The target is bacterial dihydrofolate reductase.

Target sequence: MRISLIAAASENNVIGNHGKIPWDIPEDLQHFRTVTLGKPIIMGRKTYESIGHPLPKRQNIVITRQEDFFAEGCEVVSSLEDALRVAGKDHSEEVFVIGGGEIYREALPKADRVYLTRVHATIEGDAYFPEFHPEHWVEVSKERHEGEPAWTYLVYEKRL

Starting minibinder sequence: QNFTEEEKRAMKIAFIMIVLEYVESEDPEEDEFVDRAIALYAAMRNGDYSPETIAKFNALFDEIEAHQ

Structure prediction before any mutation:
């Protein structure tokens, strides 16, 4: 099973500010859906609360150590290892880690692929995508889009 | 037709709200609304505020209102 991260991050690696996405790129919302549709998704509790409901047509897995946490329509686990085990039960070919920053940092060492929307702006924020270095990752896809701000869809694969 | 910057911003917000509302919908008709909203938003971002584009804007919102 391929372990993939998917994120949108500014030039300074901001992914959020006060629980909100700090840019208006509706195309990226559709891109996220297209890439993840029909596949398991793993998120932290805060990311789930920001979305407010399970995402349709995907196995939703929420990581929290909060006892008695309930999310209707989701599988709730206490660790990334358990989330990956749950995602693999139905022989899924790929699983997506969708945030937030802490879950990205924990998942990155285990990841095979990163789908990154680079938002071409420097933005203040309080949540960040972890740094990953090109000596360990190969850019395998790049698609630039014009806008205000402009953005680029990037795909990185882990070097063998 | 000339729109103020405030009017242009309000139109952009309206398209973003449609996409946020429906991008994860289970209803295929609402998926179609998202596709049209994104196309119109992109046209307006490129400076297209022609009567034809504004007519499509108004029609999209009328259809969404009737759908609910």
């Amino acid at each position: 099973m391929r372990i993939s991260l998917i994120a949108a991050a500014s030039e300074n690696n901001v992914i959020g500010n006060h629980g909100k996405i700090p840019w208006d790129i509706p195309e990226d919302l559709q891109h996220f859906r297209t890439v993840t549709l029909g596949k398991p998704i793993i998120m932290g509790r805060k990311t789930y609360e920001s979305i407010g409901h399970p995402l349709p047509k995907r196995q939703n897995i929420v990581i929290t150590r909060q006892e008695d946490f309930f999310a209707e329509g989701c599988e709730v686990v206490s660790s990334l290892e358990d989330a990956l085990r749950v995602a693999g039960k139905d022989h899924s070919e790929e699983v997506f880690v969708i945030g937030g920053g802490e879950i990205y940092r924990e998942a990155l060492p285990k990841a095979d692929r990163v789908y990154l929307t680079r938002v071409h702006a420097t933005i203040e924020g309080d949540a960040y995508f972890p740094e990953f270095h090109p000596e360990h990752w190969v850019e395998v896809s790049k698609e630039r889009h014009e806008g205000e701000p402009a953005w680029t869809y990037l795909v990185y694969e882990k070097r063998l | 037709q000339n729109f103020t910057e405030e009017e242009k911003r309000a139109m952009k917000i309206a398209f973003i709200m449609i996409v946020l509302e429906y991008v994860e919908s289970e209803d295929p008709e609402e998926d179609e609304f998202v596709d049209r909203a994104i196309a119109l938003y992109a046209a307006m971002r490129n400076g297209d505020y022609s009567p034809e584009t504004i007519a499509k804007f108004n029609a999209l919102f009328d259809e969404i209102e009737a759908h609910q």

All structures and binding outcomes here are computed; none was measured.

Problem: What does Val19→Ile/Arg45→Tyr, in helices 1 and 2, do to the starting binder?

Solution: The pair is predicted to bind far worse. Val19 originally rests on target Pro26 and Leu29, while Arg45 forms a salt bridge with target Glu27 and lies against Gly147 and Trp151. Tyrosine cannot supply that charge, but the variant has no reliable placement, and neither edit can be blamed alone.

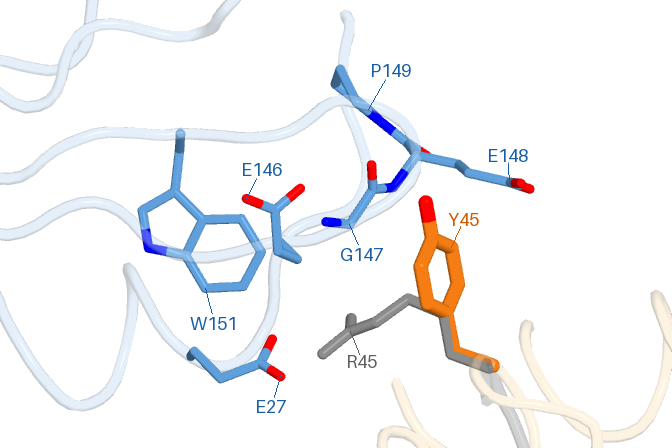
Arg45→Tyr is overlaid on the starting pose near target Glu27 and Trp151, with the old side chain gray, the new orange and target residues blue. These views use one predicted model apiece and draw its polar contacts as dashes; the text goes by what most predictions agree on, which may be fewer bonds.

Problem: How does Leu20→Ile/Ile38→Arg, in the same two helices, fare?

Solution: It is expected to reduce affinity sharply. In the starting design, Leu20 touches target Leu29, and Ile38 lies along target Glu27 and Gln30. The variant's position is too uncertain to show what replaces these contacts.

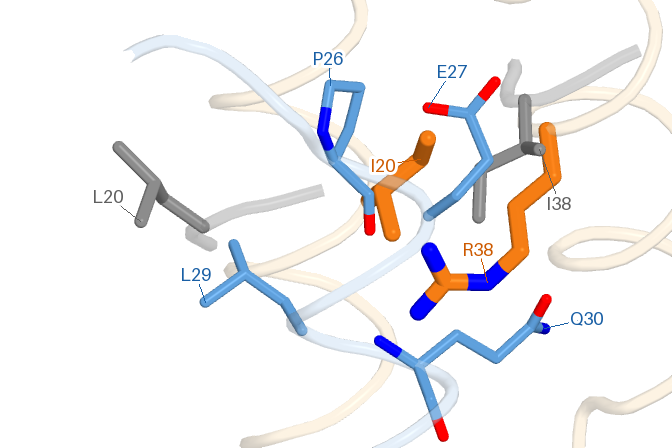
Leu20→Ile/Ile38→Arg is overlaid on the starting pose near target Glu27, Leu29 and Gln30.

Problem: What about Ile38→Lys alone?

Solution: This is predicted to be very harmful, again leaving no dependable pose. Although target Glu27 is acidic, the site may need compact nonpolar packing more than a flexible positive charge.

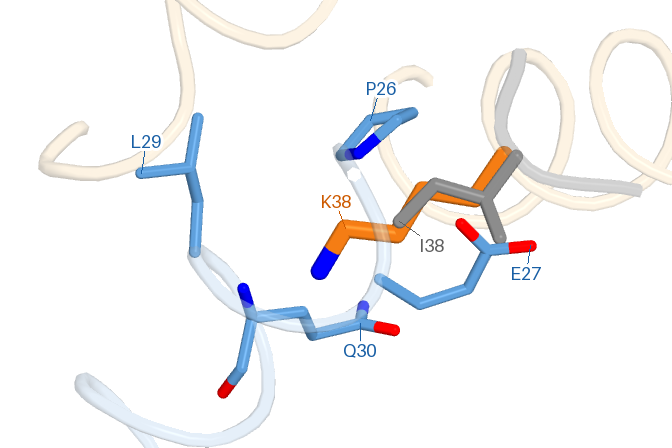
Ile38→Lys is overlaid on the starting pose beside target Glu27 and Gln30.

Problem: What follows from Ile38→Leu/Tyr41→Phe in helix 2?

Solution: These edits are predicted to destabilize the complex greatly, so the starting design remains the running best. Tyr41 sits on target Pro26 and hydrogen-bonds to the backbone of target Asp24. Phenylalanine lacks its hydroxyl, and leucine branches differently from isoleucine. Either could matter, but the variant cannot be placed reliably.

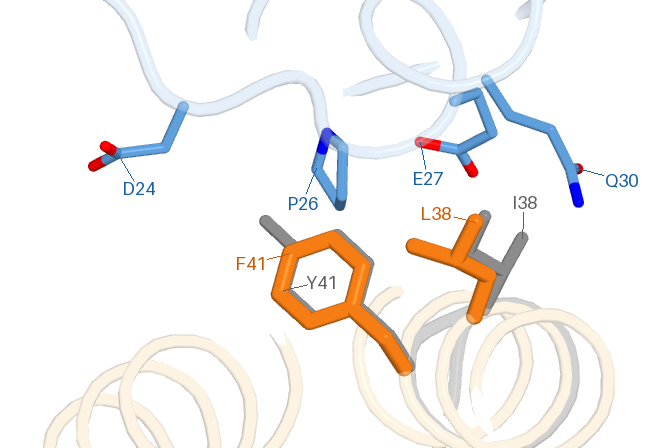
Ile38→Leu/Tyr41→Phe is overlaid on the starting pose near target Asp24, Pro26 and Gln30.

Problem: How does Ile13→Lys/Asp31→Gln, in helices 1 and 2, compare?

Solution: It is predicted to bind far better and becomes the running best. The contacts do not explain why. Position 13 has no lasting target contact before or after, and Gln31 only grazes target Arg33, where Asp31 had a salt bridge.

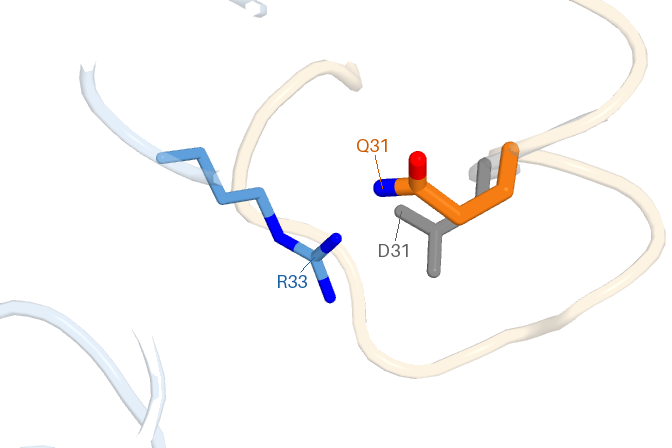
Asp31→Gln is shown beside target Arg33.

Problem: What happens with Glu26→Trp/Val34→Thr, in the binder's loop and helix 2?

Solution: The combination is expected to reduce affinity greatly. Glu26 lies against target Pro56 and pairs with the charge of target Lys57, whereas tryptophan keeps only packing against Lys57. Position 34 skims target Gln30 either way, so the lost salt bridge is a plausible cause, though it is not tested alone.

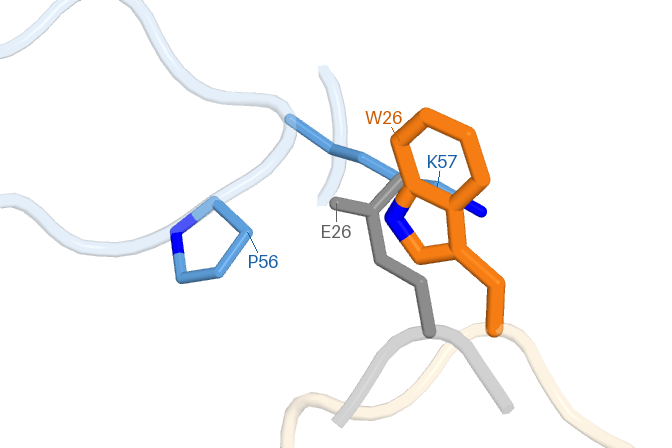
Glu26→Trp appears with target Pro56 and Lys57.

Problem: What is the effect of Ile16→Tyr/Leu20→Ala in helix 1?

Solution: The pair is predicted to stabilize the complex, and both edits carry forward. Tyr16 keeps isoleucine's contacts with target Asp24 and Pro26 and adds Ile25 and Leu29, while Ala20 hardly reaches Leu29. Binder Lys13 also gains a salt bridge to target Asp24. The broad ring may more than replace the packing that leucine supplied.

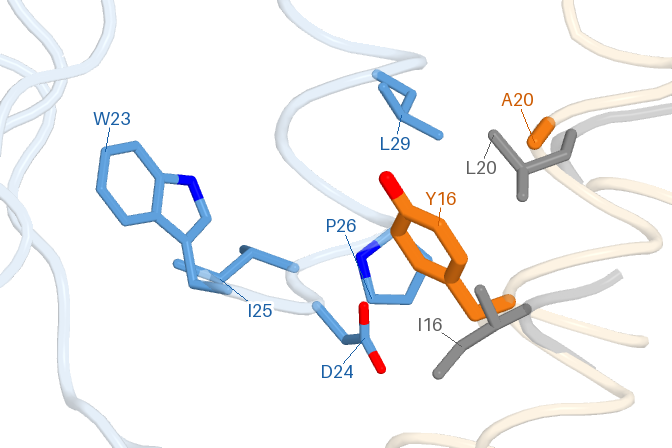
Ile16→Tyr/Leu20→Ala is shown with target Asp24, Ile25, Pro26 and Leu29.

Problem: How does Arg45→Lys in helix 2 turn out?

Solution: The variant is predicted to bind worse and is set aside. Lysine keeps the salt bridge to target Glu27 and adds a hydrogen bond to the backbone of target Glu146, but loses the packing against Gly147 and Trp151. Arginine's flat end group seems worth more than this bond and the contacts gained elsewhere.

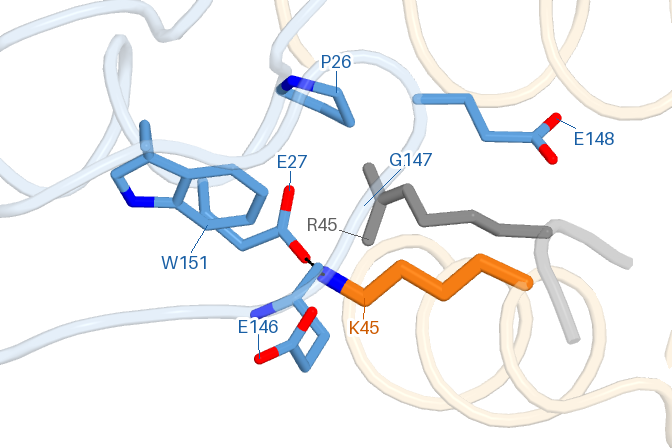
Arg45→Lys appears among target Glu27, Glu146, Gly147 and Trp151.

Problem: What does Phe15→Leu in helix 1 do?

Solution: It is expected to enhance affinity and joins the running best. Neither side chain touches the target consistently, so the contacts leave this result unexplained.

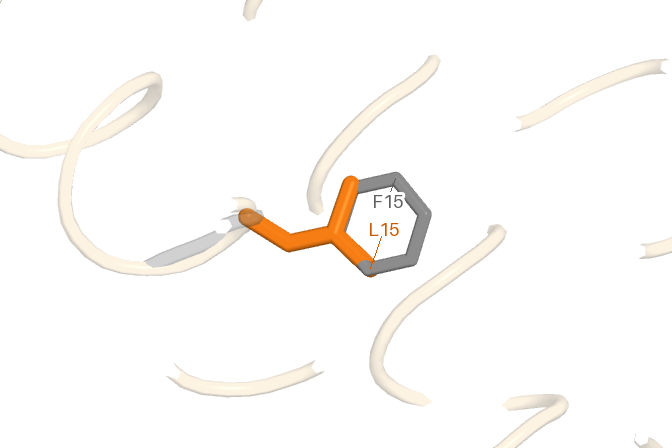
Phe15→Leu is shown with no target residue near enough to draw.

Problem: How does the binder respond to Val23→Trp in its loop?

Solution: It is predicted to bind much worse. Valine nestles against target Leu29 and Gln30. Tryptophan keeps Leu29 and the backbone hydrogen bond to target Arg33, but trades Gln30 for packing against Phe32 and Arg33. Binder Tyr16 also loses target Ile25, suggesting that the bulky ring disturbs the wider fit.

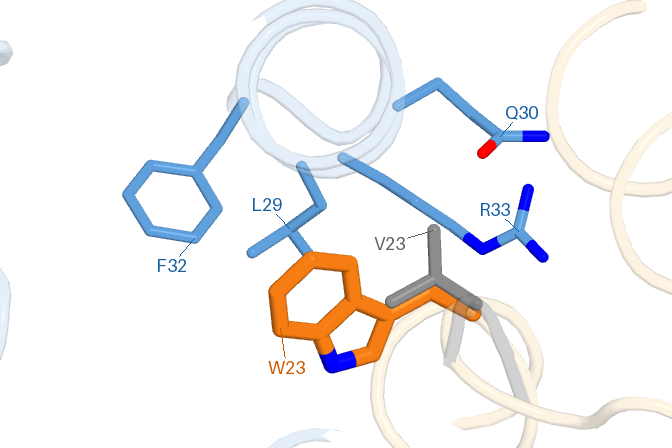
Val23→Trp is drawn with target Leu29, Gln30, Phe32 and Arg33.

Problem: What comes of Tyr16→Phe in helix 1?

Solution: The edit is predicted to be harmless but brings no gain, so Tyr16 stays. Phenylalanine covers the same target residues, Asp24, Ile25, Pro26 and Leu29, which suggests that the ring matters more than the hydroxyl.

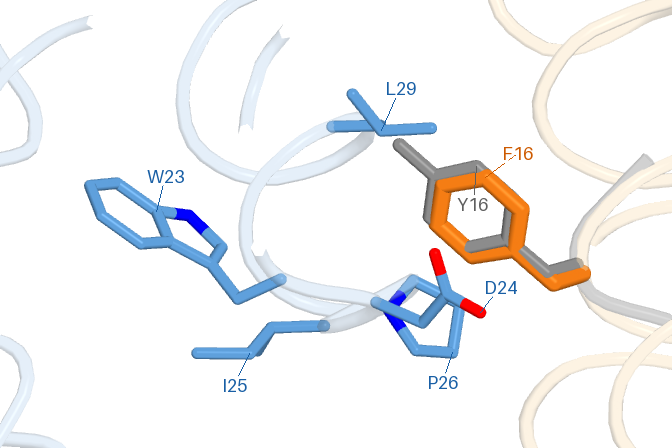
Tyr16→Phe appears beside target Asp24, Ile25, Pro26 and Leu29.

Problem: And Ala20→Ser, one turn along the helix?

Solution: Predicted binding is about the same, and Ala20 remains. Both small side chains only brush target Leu29, so a hydroxyl probably has little to add or disrupt.

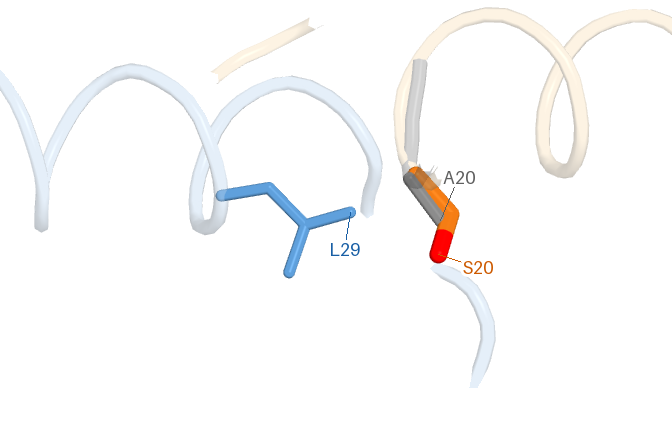
Ala20→Ser is shown near target Leu29.

Problem: How does Val23→Trp/Asp35→His, in the loop and helix 2, fare?

Solution: Together they are predicted to destabilize the complex severely. Trp23 makes the same contacts as before, and His35 gives up aspartate's hydrogen bond to target Gln30. Binder Tyr16 again loses target Ile25, and binder Glu26 loses its bridge to target Lys57. Tryptophan alone already causes a large predicted loss, so histidine's share is unclear.

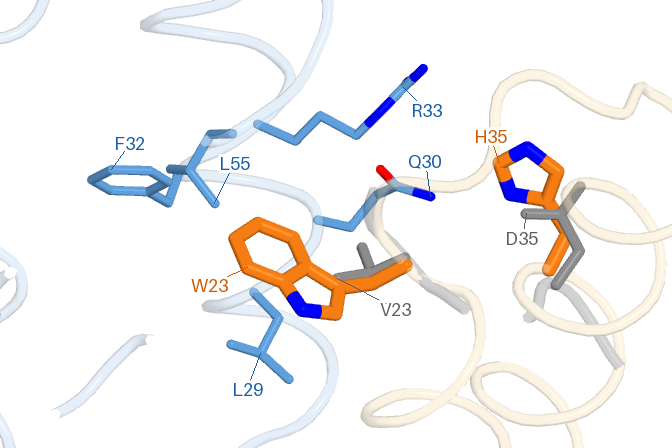
Val23→Trp/Asp35→His is drawn with target Leu29, Gln30, Phe32 and Arg33.

Problem: What results from the loop edits Val23→Ala/Glu24→Tyr?

Solution: They are predicted to be very harmful. Alanine retains the backbone hydrogen bond to target Arg33 but no longer reaches Leu29 or Gln30. Tyr24 spreads across more of the target, including Phe32 and Pro56, yet forfeits the salt bridge to Arg58. Binder Glu26 and Asp35 lose their polar links to target Lys57 and Gln30 too. Broader packing apparently cannot repay these losses.

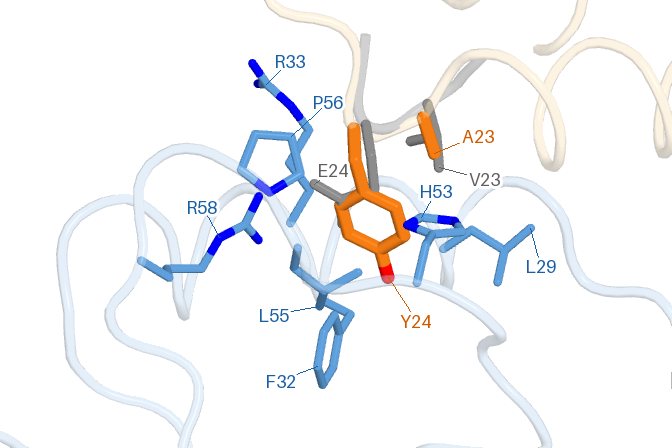
Val23→Ala/Glu24→Tyr appears with target Leu29, Phe32, Arg33 and Arg58.

Problem: What does Lys13→Arg do in helix 1?

Solution: Affinity is expected to stay roughly level, so Lys13 is kept. Both residues form a salt bridge with target Asp24, and either positive group seems to serve.

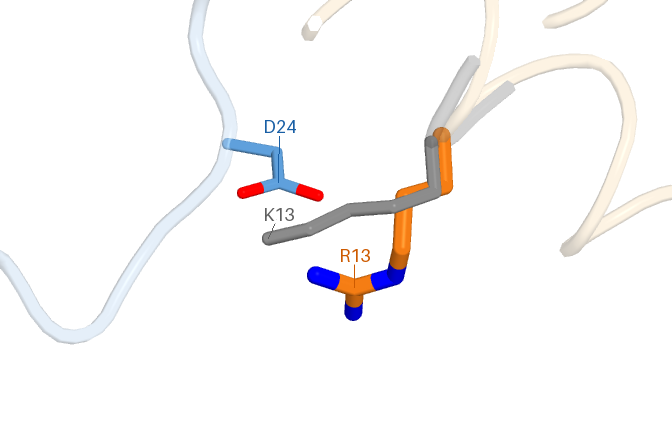
Lys13→Arg is shown beside target Asp24.

Problem: How does Glu24→Gln/Asp35→Gln, in the loop and helix 2, compare?

Solution: The pair is predicted to be harmless, leaving the running best unchanged. Gln24 still lies against target Arg33 and Leu55, and a hydrogen bond to Arg58 replaces the salt bridge. Gln35 scarcely meets target Gln30, aspartate's hydrogen-bond partner. Neither negative charge appears essential.

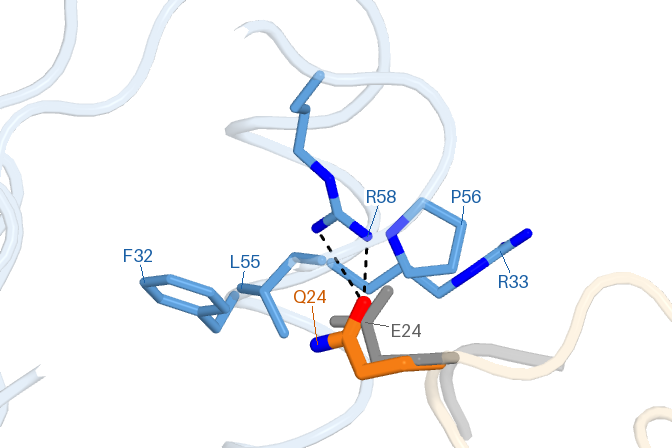
Glu24→Gln is drawn with target Arg33, Leu55 and Arg58.

Problem: What happens with Tyr16→Arg/Val19→Ala in helix 1?

Solution: This variant is predicted to bind far worse. Arg16 forms a salt bridge with target Asp24, but loses Ile25 and Leu29, and binder Lys13 loses its own bridge. Ala19 makes only glancing contact with target Pro26 and Leu29. Thinner nonpolar packing is a likely cause, though the edits' shares cannot be separated.

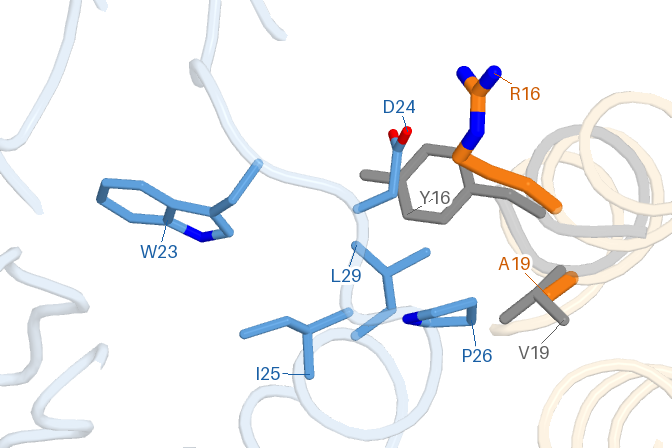
Tyr16→Arg/Val19→Ala appears near target Asp24, Ile25, Pro26 and Leu29.

The overall best design carries Ile13→Lys/Phe15→Leu/Ile16→Tyr/Leu20→Ala/Asp31→Gln. It is predicted to bind far better than the start, with a confidently modelled interface.

Its sequence: QNFTEEEKRAMKKALYMIVAEYVESEDPEEQEFVDRAIALYAAMRNGDYSPETIAKFNALFDEIEAHQ

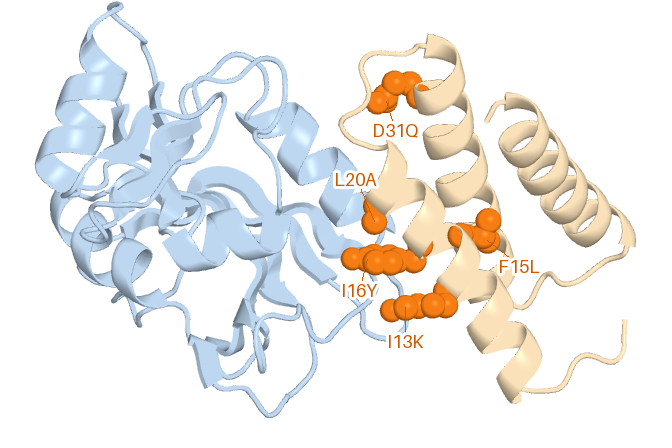
The whole complex shows the target in pale blue and the binder in pale orange, with side chains that differ from the start as orange spheres.

For this target, the predictions favor nonpolar cover over its Pro26 and Leu29. The binder supplies this with an aromatic ring at 16, valines at 19 and 23, and Ile38, alongside Tyr41 and its hydrogen bond to the target backbone. With Tyr16 present, a small residue suffices at 20. Leu15 is also preferred, without an evident contact.

Around that core, the predictions favor polar partners: lysine or arginine at binder position 13 for target Asp24, glutamate or glutamine at 24 for target Arg58, Glu26 for target Lys57, and Arg45 for target Glu27 and Trp151.

They argue against tryptophan at binder position 23 and lysine at 38 or 45. Less certainly, because the edits come in pairs, they also discourage shrinking the valines, removing the ring at 16 or the hydroxyl at 41, and putting aromatic rings at 24 or 26.